# Mutating a minibinder against a DUF4440 domain-containing protein

A tryptophan, set in a helix just after an arginine, was the most distinctive residue of the site studied on this DUF4440 domain-containing protein from Cytophagales. The site also took in several strands and proline-rich loops. All structures and effects described here came from computational prediction rather than measurement, and real binding may differ.

Target sequence: MKPLLCMVLVGAALASASCTKTEKKEEAVNVQTLNQQFVGAWNSKNAIQLDTLFADDVHYIQGEAHYQGRSEVSNRWVRETMGTIANLRLSPVSTGADTQLAYEAGTFSVDVLPANPALPMGEGAGNFTLIWKKNPKGVWKLSYAQLEGLPVRARTR

Starting minibinder, 76 residues: SDEELEEEAADLAMELQRRLQARGHNVNIKFWLVDDPDSPEWMYVIYINVDGKRFSEKLNARELIRFLREELAKLQ

Co-folded model of the target and the binder:
């Protein structure tokens, strides 16, 4: 890269070098990148990859249901739903991060795959919240997930 | 009207989902309008997933309401 361009304008060059040093300091994680890994695992139908993103003590909440721990969340949420949706898309409206905790919340949409593949797909939408925590090894893991679908009228006419 | 029947179906589906969820099930119930060139009536796909067990069917509005009422009746 050309950090020398930061020096091209005299005094600004030293500030740019300081900015480069500051940019290399540990910063809060980009939560969008974490959520892209989550979405990617869902959309590739890779339940094993998705399981590796979960914290040991992950929580999933949907309505009155509460699953906790990687095994229960994987079995009761992921494996029961992953094959039923496609093209998960997240549209965040609120985001935040520091070096230990990150979250994103907003709306989502999916294609709903009928049990009979000869039937046309549906369109699902709702609200999401994803919270990530850094574990003791410094690896970011999904610690809380909530996807609340709209009522049965989630499609538009 | 088709809109009134669709609203009734939506209310029934919401109640079915609520009752199944209250029994501890992981439930997702939806229906959506589909094109069917062989039908003069509006047609829908009903989608039900209870604890990973899935069901789907293409129904007109009256069939959809009957189906949902029958499922509700099973729950008492």
């Amino acid at each position: 890269m050309k950090p020398l361009l930061c020096m091209v304008l005299v005094g600004a060059a030293l500030a740019s070098a300081s900015c480069t040093k500051t940019e290399k300091k540990e910063e809060a994680v980009n939560v969008q990148t974490l959520n892209q890994q989550f979405v990617g695992a869902w959309n590739s139908k890779n339940a094993i990859q998705l399981d590796t993103l979960f914290a040991d003590d992950v929580h999933y909440i949907q309505g009155e249901a509460h699953y906790q721990g990687r095994s229960e969340v994987s079995n009761r949420w992921v494996r029961e739903t992953m094959g039923t949706i496609a093209n998960l898309r997240l549209s965040p409206v609120s985001t935040g991060a520091d070096t230990q905790l990150a979250y994103e919340a907003g709306t989502f949409s999916v294609d709903v795959l009928p049990a009979n593949p000869a039937l046309p797909m549906g369109e699902g939408a709702g609200n999401f919240t994803l919270i990530w925590k850094k574990n003791p090894k410094g690896v970011w893991k999904l610690s809380y997930a909530q996807l609340e679908g709209l009522p049965v009228r989630a499609r538009t006419r | 009207s088709d809109e009134e029947l669709e609203e009734e179906a939506a209310d029934l589906a919401m109640e079915l989902q609520r009752r199944l969820q209250a029994r501890g099930h992981n439930v997702n119930i939806k229906f959506w309008l589909v094109d069917d060139p062989d039908s003069p009536e509006w047609m829908y796909v009903i989608y039900i997933n209870v604890d990973g067990k899935r069901f789907s069917e293409k129904l007109n509005a009256r069939e959809l309401i009957r189906f949902l009422r029958e499922e509700l009746a099973k729950l008492q």

The binder met the target with its first helix, three strands and connecting loops. Each variant was made from the best design so far, initially the starting sequence, and compared with it.

## p.Gln17Lys

Gln17, in the binder's first helix, had no stable contact with the target. With lysine there, predicted binding was essentially unchanged, and the mutation was dropped. The binder shifted its position, trading some contacts for others, but lysine found no lasting partner either.

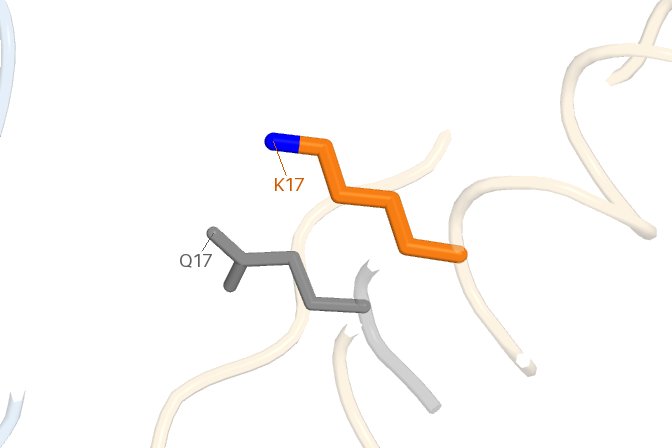
The p.Gln17Lys site, with the old side chain in gray and the new in orange; target residues, blue in these close-ups, are too distant to appear. These views use one predicted model apiece and draw its polar contacts as dashes; the description keeps to bonds found in a majority of the models.

## p.Asp11Asn + p.Phe31Leu

The binder's helical Asp11 formed a salt bridge with target Arg153, while Phe31, on the first strand, rested against target Val152. The pair was predicted to diminish binding and was discarded. Leucine still reached Val152, but neutral asparagine lost the salt bridge. That loss may have mattered, although neither mutation was tested alone.

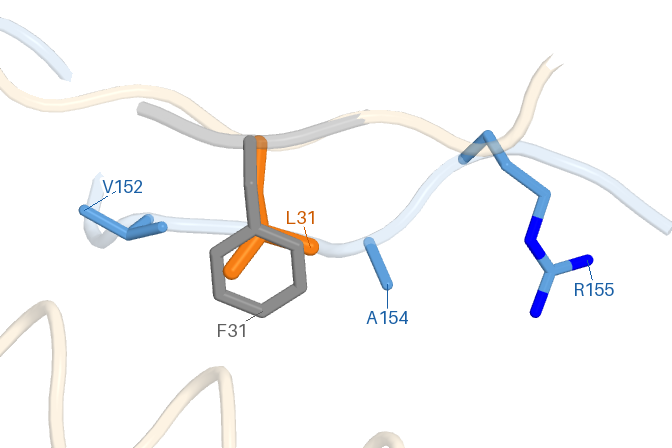
The p.Phe31Leu site with target Val152, Ala154 and Arg155.

## p.Asp51Ser

Asp51, in a binder loop, made a salt bridge with target Arg76 but also lay near the negative charge of target Glu80. Serine was expected to enhance affinity, and this variant became the best design so far. The small, neutral side chain hardly reached either residue, suggesting that relief from repulsion outweighed the lost salt bridge.

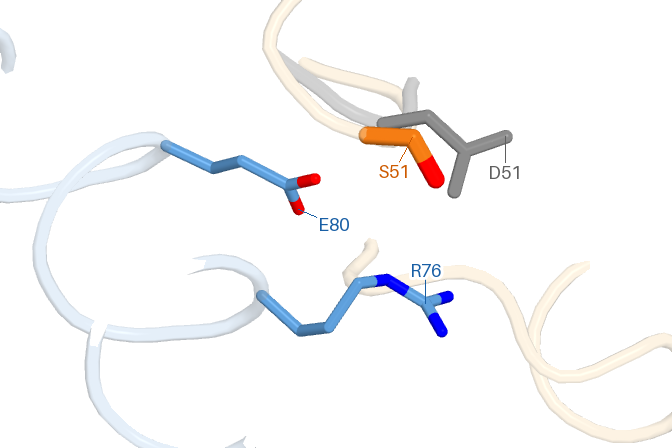
The p.Asp51Ser site with target Arg76 and Glu80.

## p.Tyr47Ala + p.Arg54Pro

Tyr47, on the binder's second strand, lay against target Val112 and Pro114; Arg54, on the third, contacted target Thr84 and Ala115. The variant scored above the best design so far, and both mutations were carried forward. Alanine only grazed Val112, proline retained Ala115, and binder Asn49 now reached Thr84. Removing bulk may have let the strands settle more comfortably, but the individual contributions were not separated.

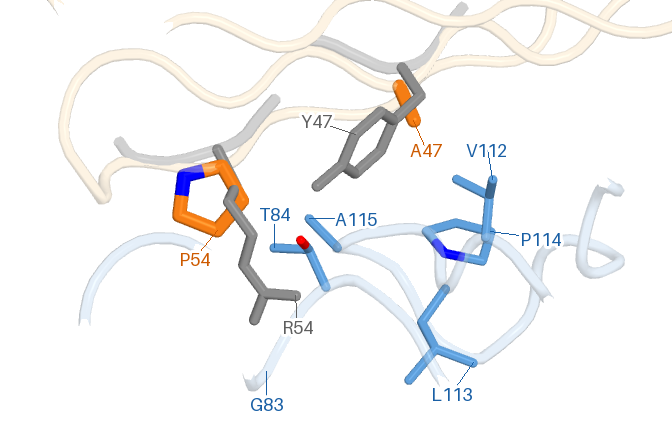
The p.Tyr47Ala + p.Arg54Pro sites with target Thr84, Val112, Pro114 and Ala115.

## p.Lys30Trp

At this stage Lys30, on the binder's first strand, merely brushed target Val112, Gly149, Leu150 and Val152. Tryptophan was predicted to boost binding and joined the best design so far. It nestled among target Ile85, Phe108, Val110, Val112, Gly124, Gly149 and Pro151, with hydrogen bonds to the backbone at Ala125 and Leu150. Binder Gln17 and Gln21 also gained hydrogen bonds. A broad aromatic ring probably suited this largely nonpolar pocket better than a flexible, charged chain.

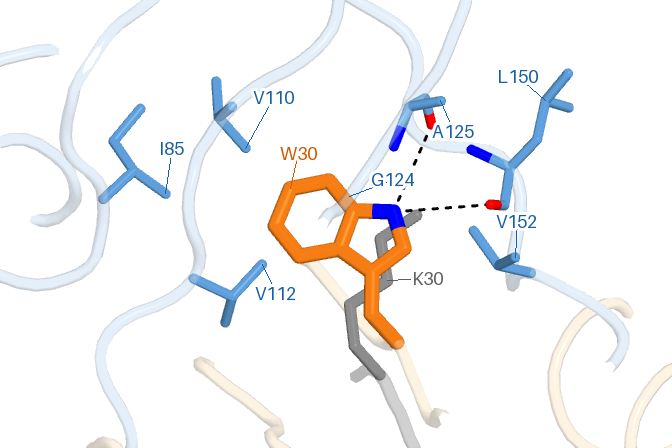
The p.Lys30Trp site with target Ile85, Val110, Val112, Gly124, Ala125 and Leu150.

## p.Val27Arg + p.Phe31Thr

On the binder's first strand, Val27 hydrogen-bonded through its backbone to target Gln62, and Phe31 now had only marginal contact with target Val152. This variant scored far below the best design so far and was rejected. Arginine preserved the backbone bond and threonine bonded to the Val152 backbone, while binder Asn26 lost its bond to target Glu80. These changes hardly explained so large a drop; replacing hydrophobic residues may have unsettled the binder's own fold.

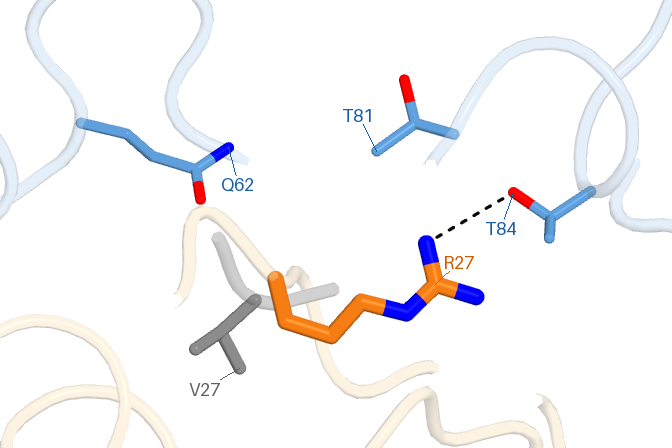
The p.Val27Arg site with target Gln62, Thr81 and Thr84.

## p.Asn26Met

The binder's loop residue Asn26 hydrogen-bonded to target Gln62, Glu80, Thr81 and the Arg76 backbone, and lay against Tyr67 and Trp77. Methionine left expected affinity about the same and was not adopted. It kept a backbone bond to Tyr67 and fitted against Gln62, Tyr67, Trp77, Glu80 and Thr81, so packing apparently compensated for the lost polar bonds.

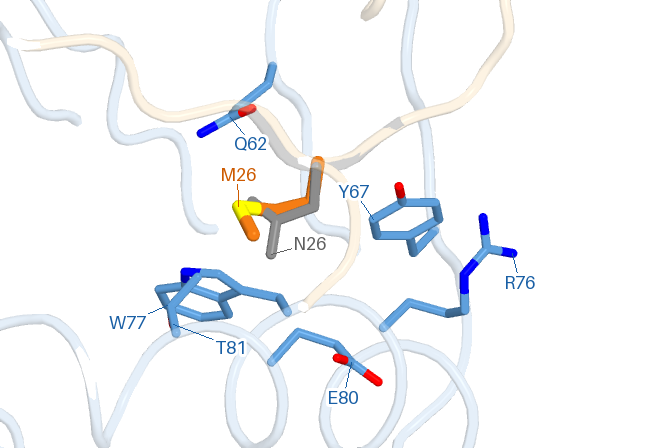
The p.Asn26Met site with target Gln62, Tyr67, Arg76, Trp77, Glu80 and Thr81.

## p.Asn49Leu

Asn49, on the binder's second strand, bonded to the backbone of target Glu80 and touched Thr84. The leucine variant scored level with the best design so far, which stayed in place. Leucine leaned on target Thr81 and Thr84, and the backbone of binder Gly52 gained a bond to Glu80, plausibly offsetting the one lost.

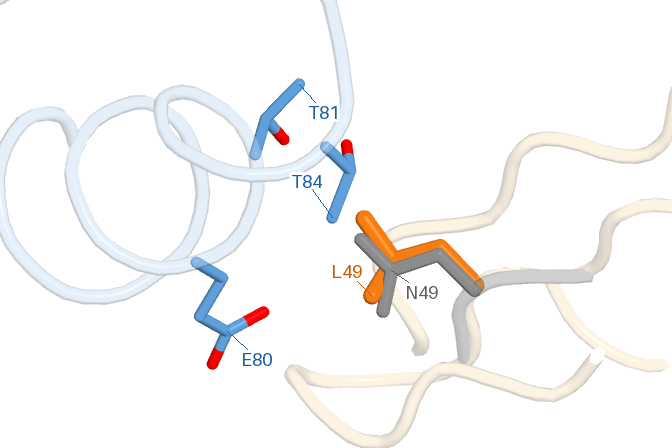
The p.Asn49Leu site with target Glu80, Thr81 and Thr84.

## p.Ala10Val + p.Ser39Ala

The binder's helical Ala10 only skimmed target Pro151 and Arg153, and its loop residue Ser39 had no consistent partner. No appreciable change in binding was predicted, and neither mutation was kept. Both replacements remained as peripheral as the originals.

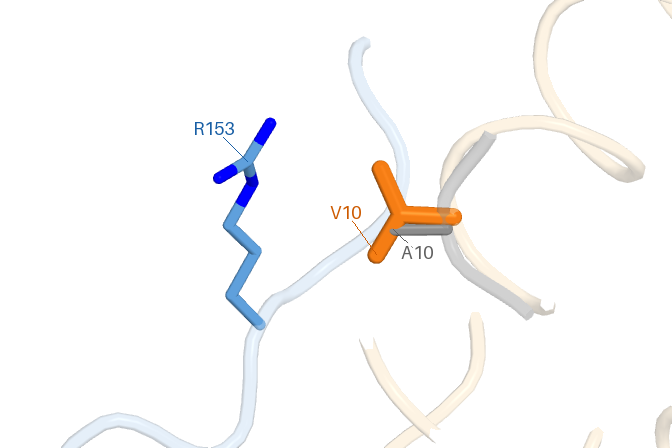
The p.Ala10Val site with target Arg153.

## p.Ser51Arg

Ser51, in its binder loop, lay just within reach of target Glu80. Arginine made little difference to expected affinity, so serine was retained. Despite the opposite charges, no salt bridge formed. The earlier gain here therefore seemed to come from removing a negative charge, with no need for serine specifically.

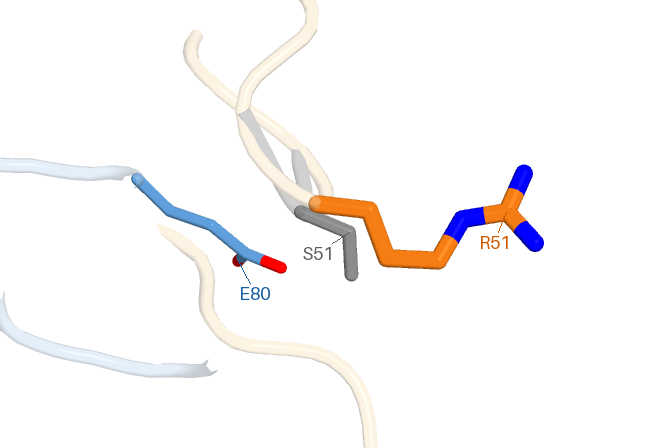
The p.Ser51Arg site with target Glu80.

## p.Gln17Ala

The binder's helical Gln17 now hydrogen-bonded to the backbone of target Gly149. Truncation to alanine scored about the same and was not carried forward. Alanine made no lasting contact, implying that this bond contributed little.

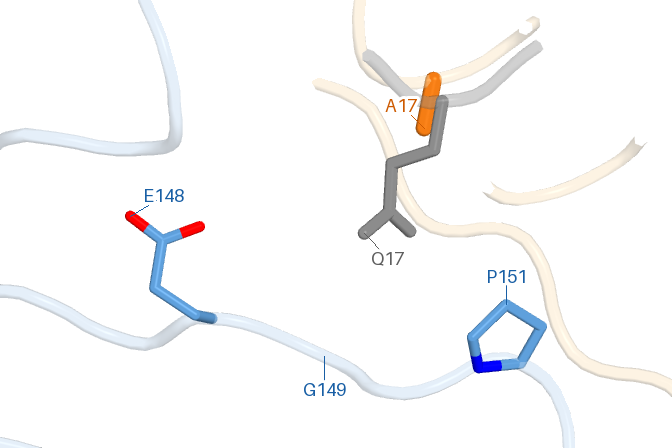
The p.Gln17Ala site with target Glu148, Gly149 and Pro151.

## p.Phe55Arg

Phe55, on the binder's third strand, made only glancing contact with target Ala115. Predicted binding held steady with arginine, and phenylalanine stayed. Arginine was equally remote, which probably explained the tolerance for such different chemistry.

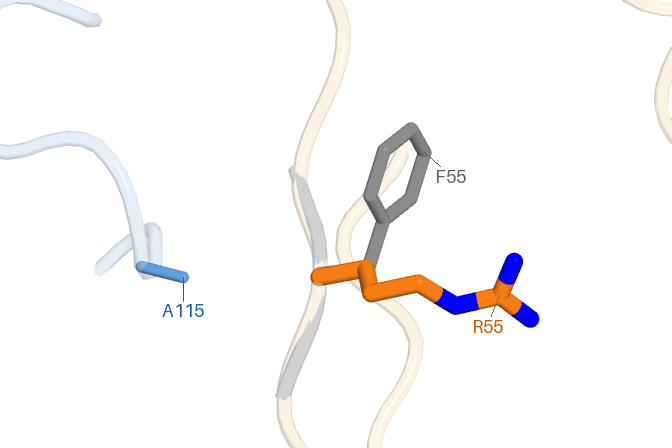
The p.Phe55Arg site with target Ala115.

## p.Gln17Lys + p.Leu33Glu

Binder Gln17 bonded to the target's Gly149 backbone, while Leu33, on the first strand, sat at the fringe of target Ala154 and Arg155. Together the mutations left expected affinity much as before and were set aside. Lysine kept the Gly149 bond and added one to target Gln62, and glutamate formed a salt bridge with target Arg157. However, binder Trp30 lost contact with target Leu150 and Pro151, perhaps cancelling these gains.

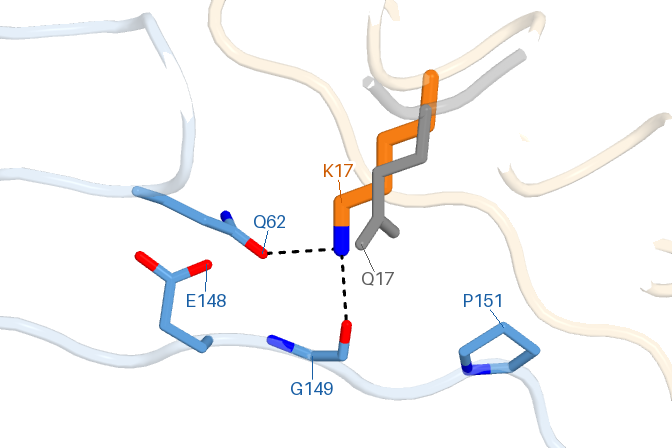
The p.Gln17Lys site with target Gln62, Glu148, Gly149 and Pro151.

## p.Gln21Tyr

Gln21, in the binder's first helix, hydrogen-bonded to target Gln62, lay against Gln62 and Gly63, and shared a backbone bond with Ala65. Tyrosine scored on a par with glutamine and was not adopted. It preserved the packing and backbone bond, so the hydrogen bond to Gln62 appeared dispensable.

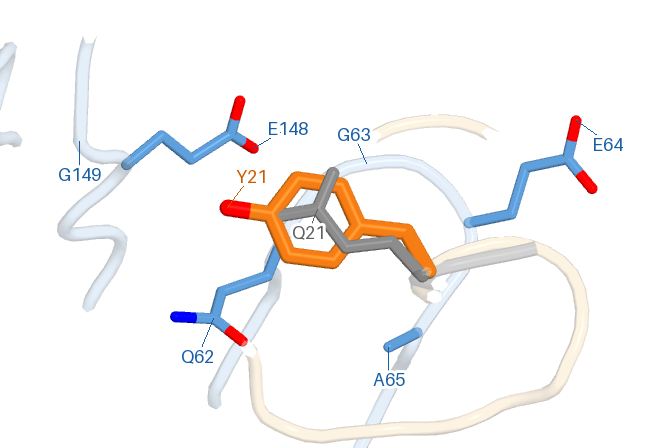
The p.Gln21Tyr site with target Gln62, Gly63, Glu64 and Ala65.

## p.Ala22Arg + p.Gly52Tyr

The binder's helical Ala22 rested on target Glu64, and its loop residue Gly52 scarcely reached target Glu80. The combination was expected to reduce affinity and was discarded. Arginine gained a salt bridge with Glu64, but tyrosine found no partner, and the helix lost contacts with target Pro151 and Gly149. The helix may have been drawn out of place, or the loop may have needed glycine's flexibility.

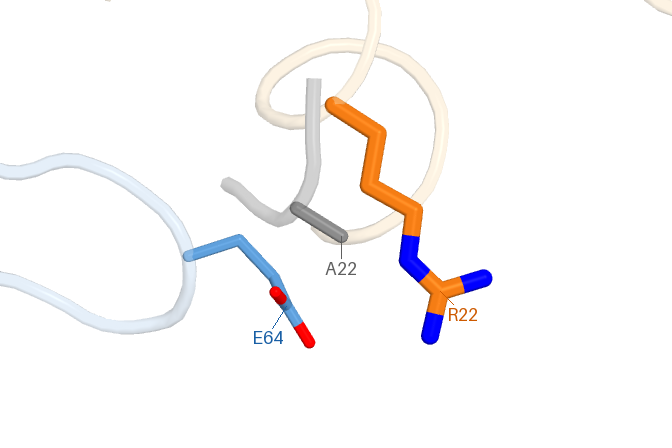
The p.Ala22Arg site with target Glu64.

## p.Asn26Pro + p.Ser56Trp

Binder Asn26 held its polar network beside target Tyr67 and Trp77. Ser56, on the third strand, touched target Pro114 and Ala115 and bonded to the backbone at Ala115 and Asn116. The pair was predicted to diminish binding sharply and was rejected. Proline still met Tyr67 and Trp77 but lost the hydrogen bonds, including the backbone bond that methionine had preserved. Tryptophan lay against target Val112, Leu113 and Pro114 without serine's bonds, and binder Trp32 lost its hold on Pro114 and its bond to Met121. Either proline's missing amide hydrogen or tryptophan's bulk could have been responsible.

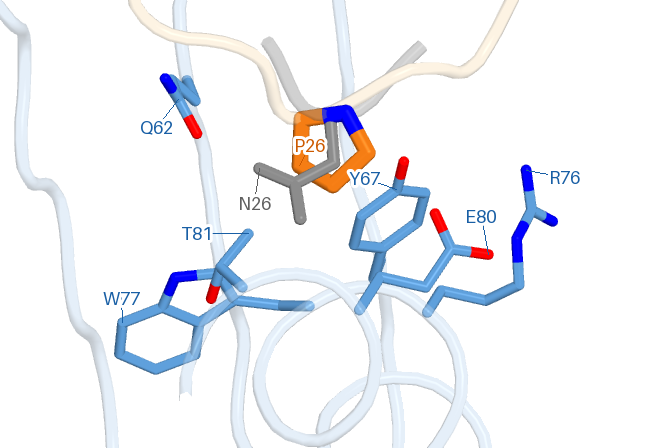
The p.Asn26Pro site with target Gln62, Tyr67, Arg76, Trp77, Glu80 and Thr81.

## p.Asn49Glu

Binder Asn49 still bonded to the target's Glu80 backbone and touched Thr84. Glutamate scored below the best design so far and was not kept. It hydrogen-bonded to Thr84 instead. Because leucine had given up the same Glu80 bond without penalty, the likelier cause was the negative charge introduced near Glu80.

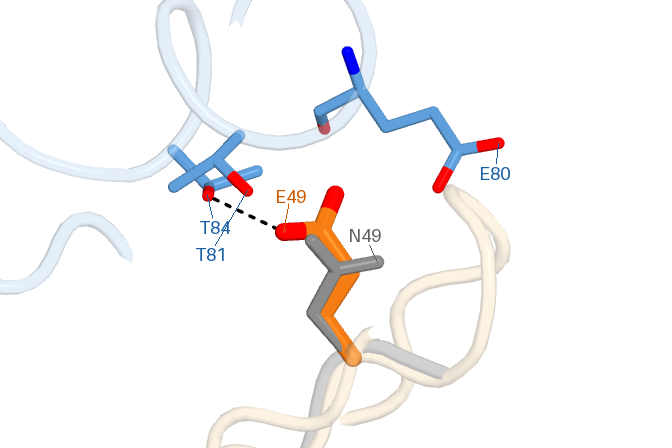
The p.Asn49Glu site with target Glu80, Thr81 and Thr84.

## The final design

The best design overall carried p.Lys30Trp + p.Tyr47Ala + p.Asp51Ser + p.Arg54Pro. It scored far above the starting design, and its interface was predicted with confidence.

Final sequence: SDEELEEEAADLAMELQRRLQARGHNVNIWFWLVDDPDSPEWMYVIAINVSGKPFSEKLNARELIRFLREELAKLQ

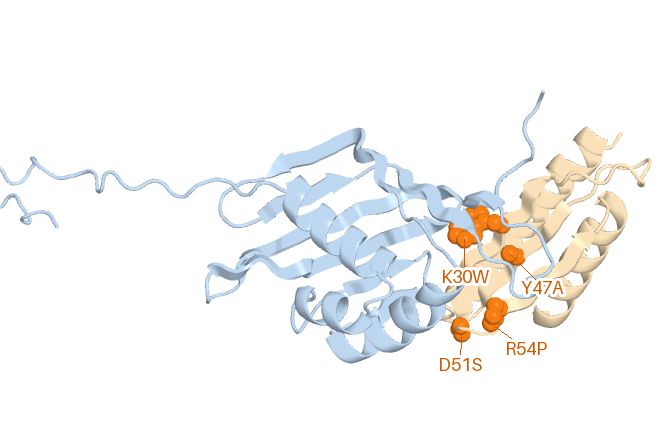
The final complex, with the target in pale blue, the binder in pale orange and the side chains that differ from the start as orange spheres.

## What the predictions favored for this target

The predictions favored a large aromatic side chain at binder position 30, filling the target pocket around Ile85, Phe108, Val110 and Val112. Beside it, binder Trp32 covered target Val112, Pro114 and Met121, although it was never varied. Position 26 accepted either polar asparagine or flexible methionine against target Tyr67 and Trp77, both retaining a backbone bond to Tyr67. Small residues at binder positions 47 and 54 were favored as a pair, alongside Ser56 bonding to the target's Ala115 loop.

The clearest feature to avoid was negative charge near target Glu80: binder position 49 fared better with asparagine or leucine, and position 51 with serine or arginine. Binder positions 10, 17, 21, 39 and 55 tolerated the substitutions tried, and added salt bridges did not guarantee better predicted binding. Losses in paired variants argued, less conclusively, for keeping binder Asp11, Ala22, Val27, Phe31 and Gly52, and especially against combining proline at 26 with a bulky residue at 56.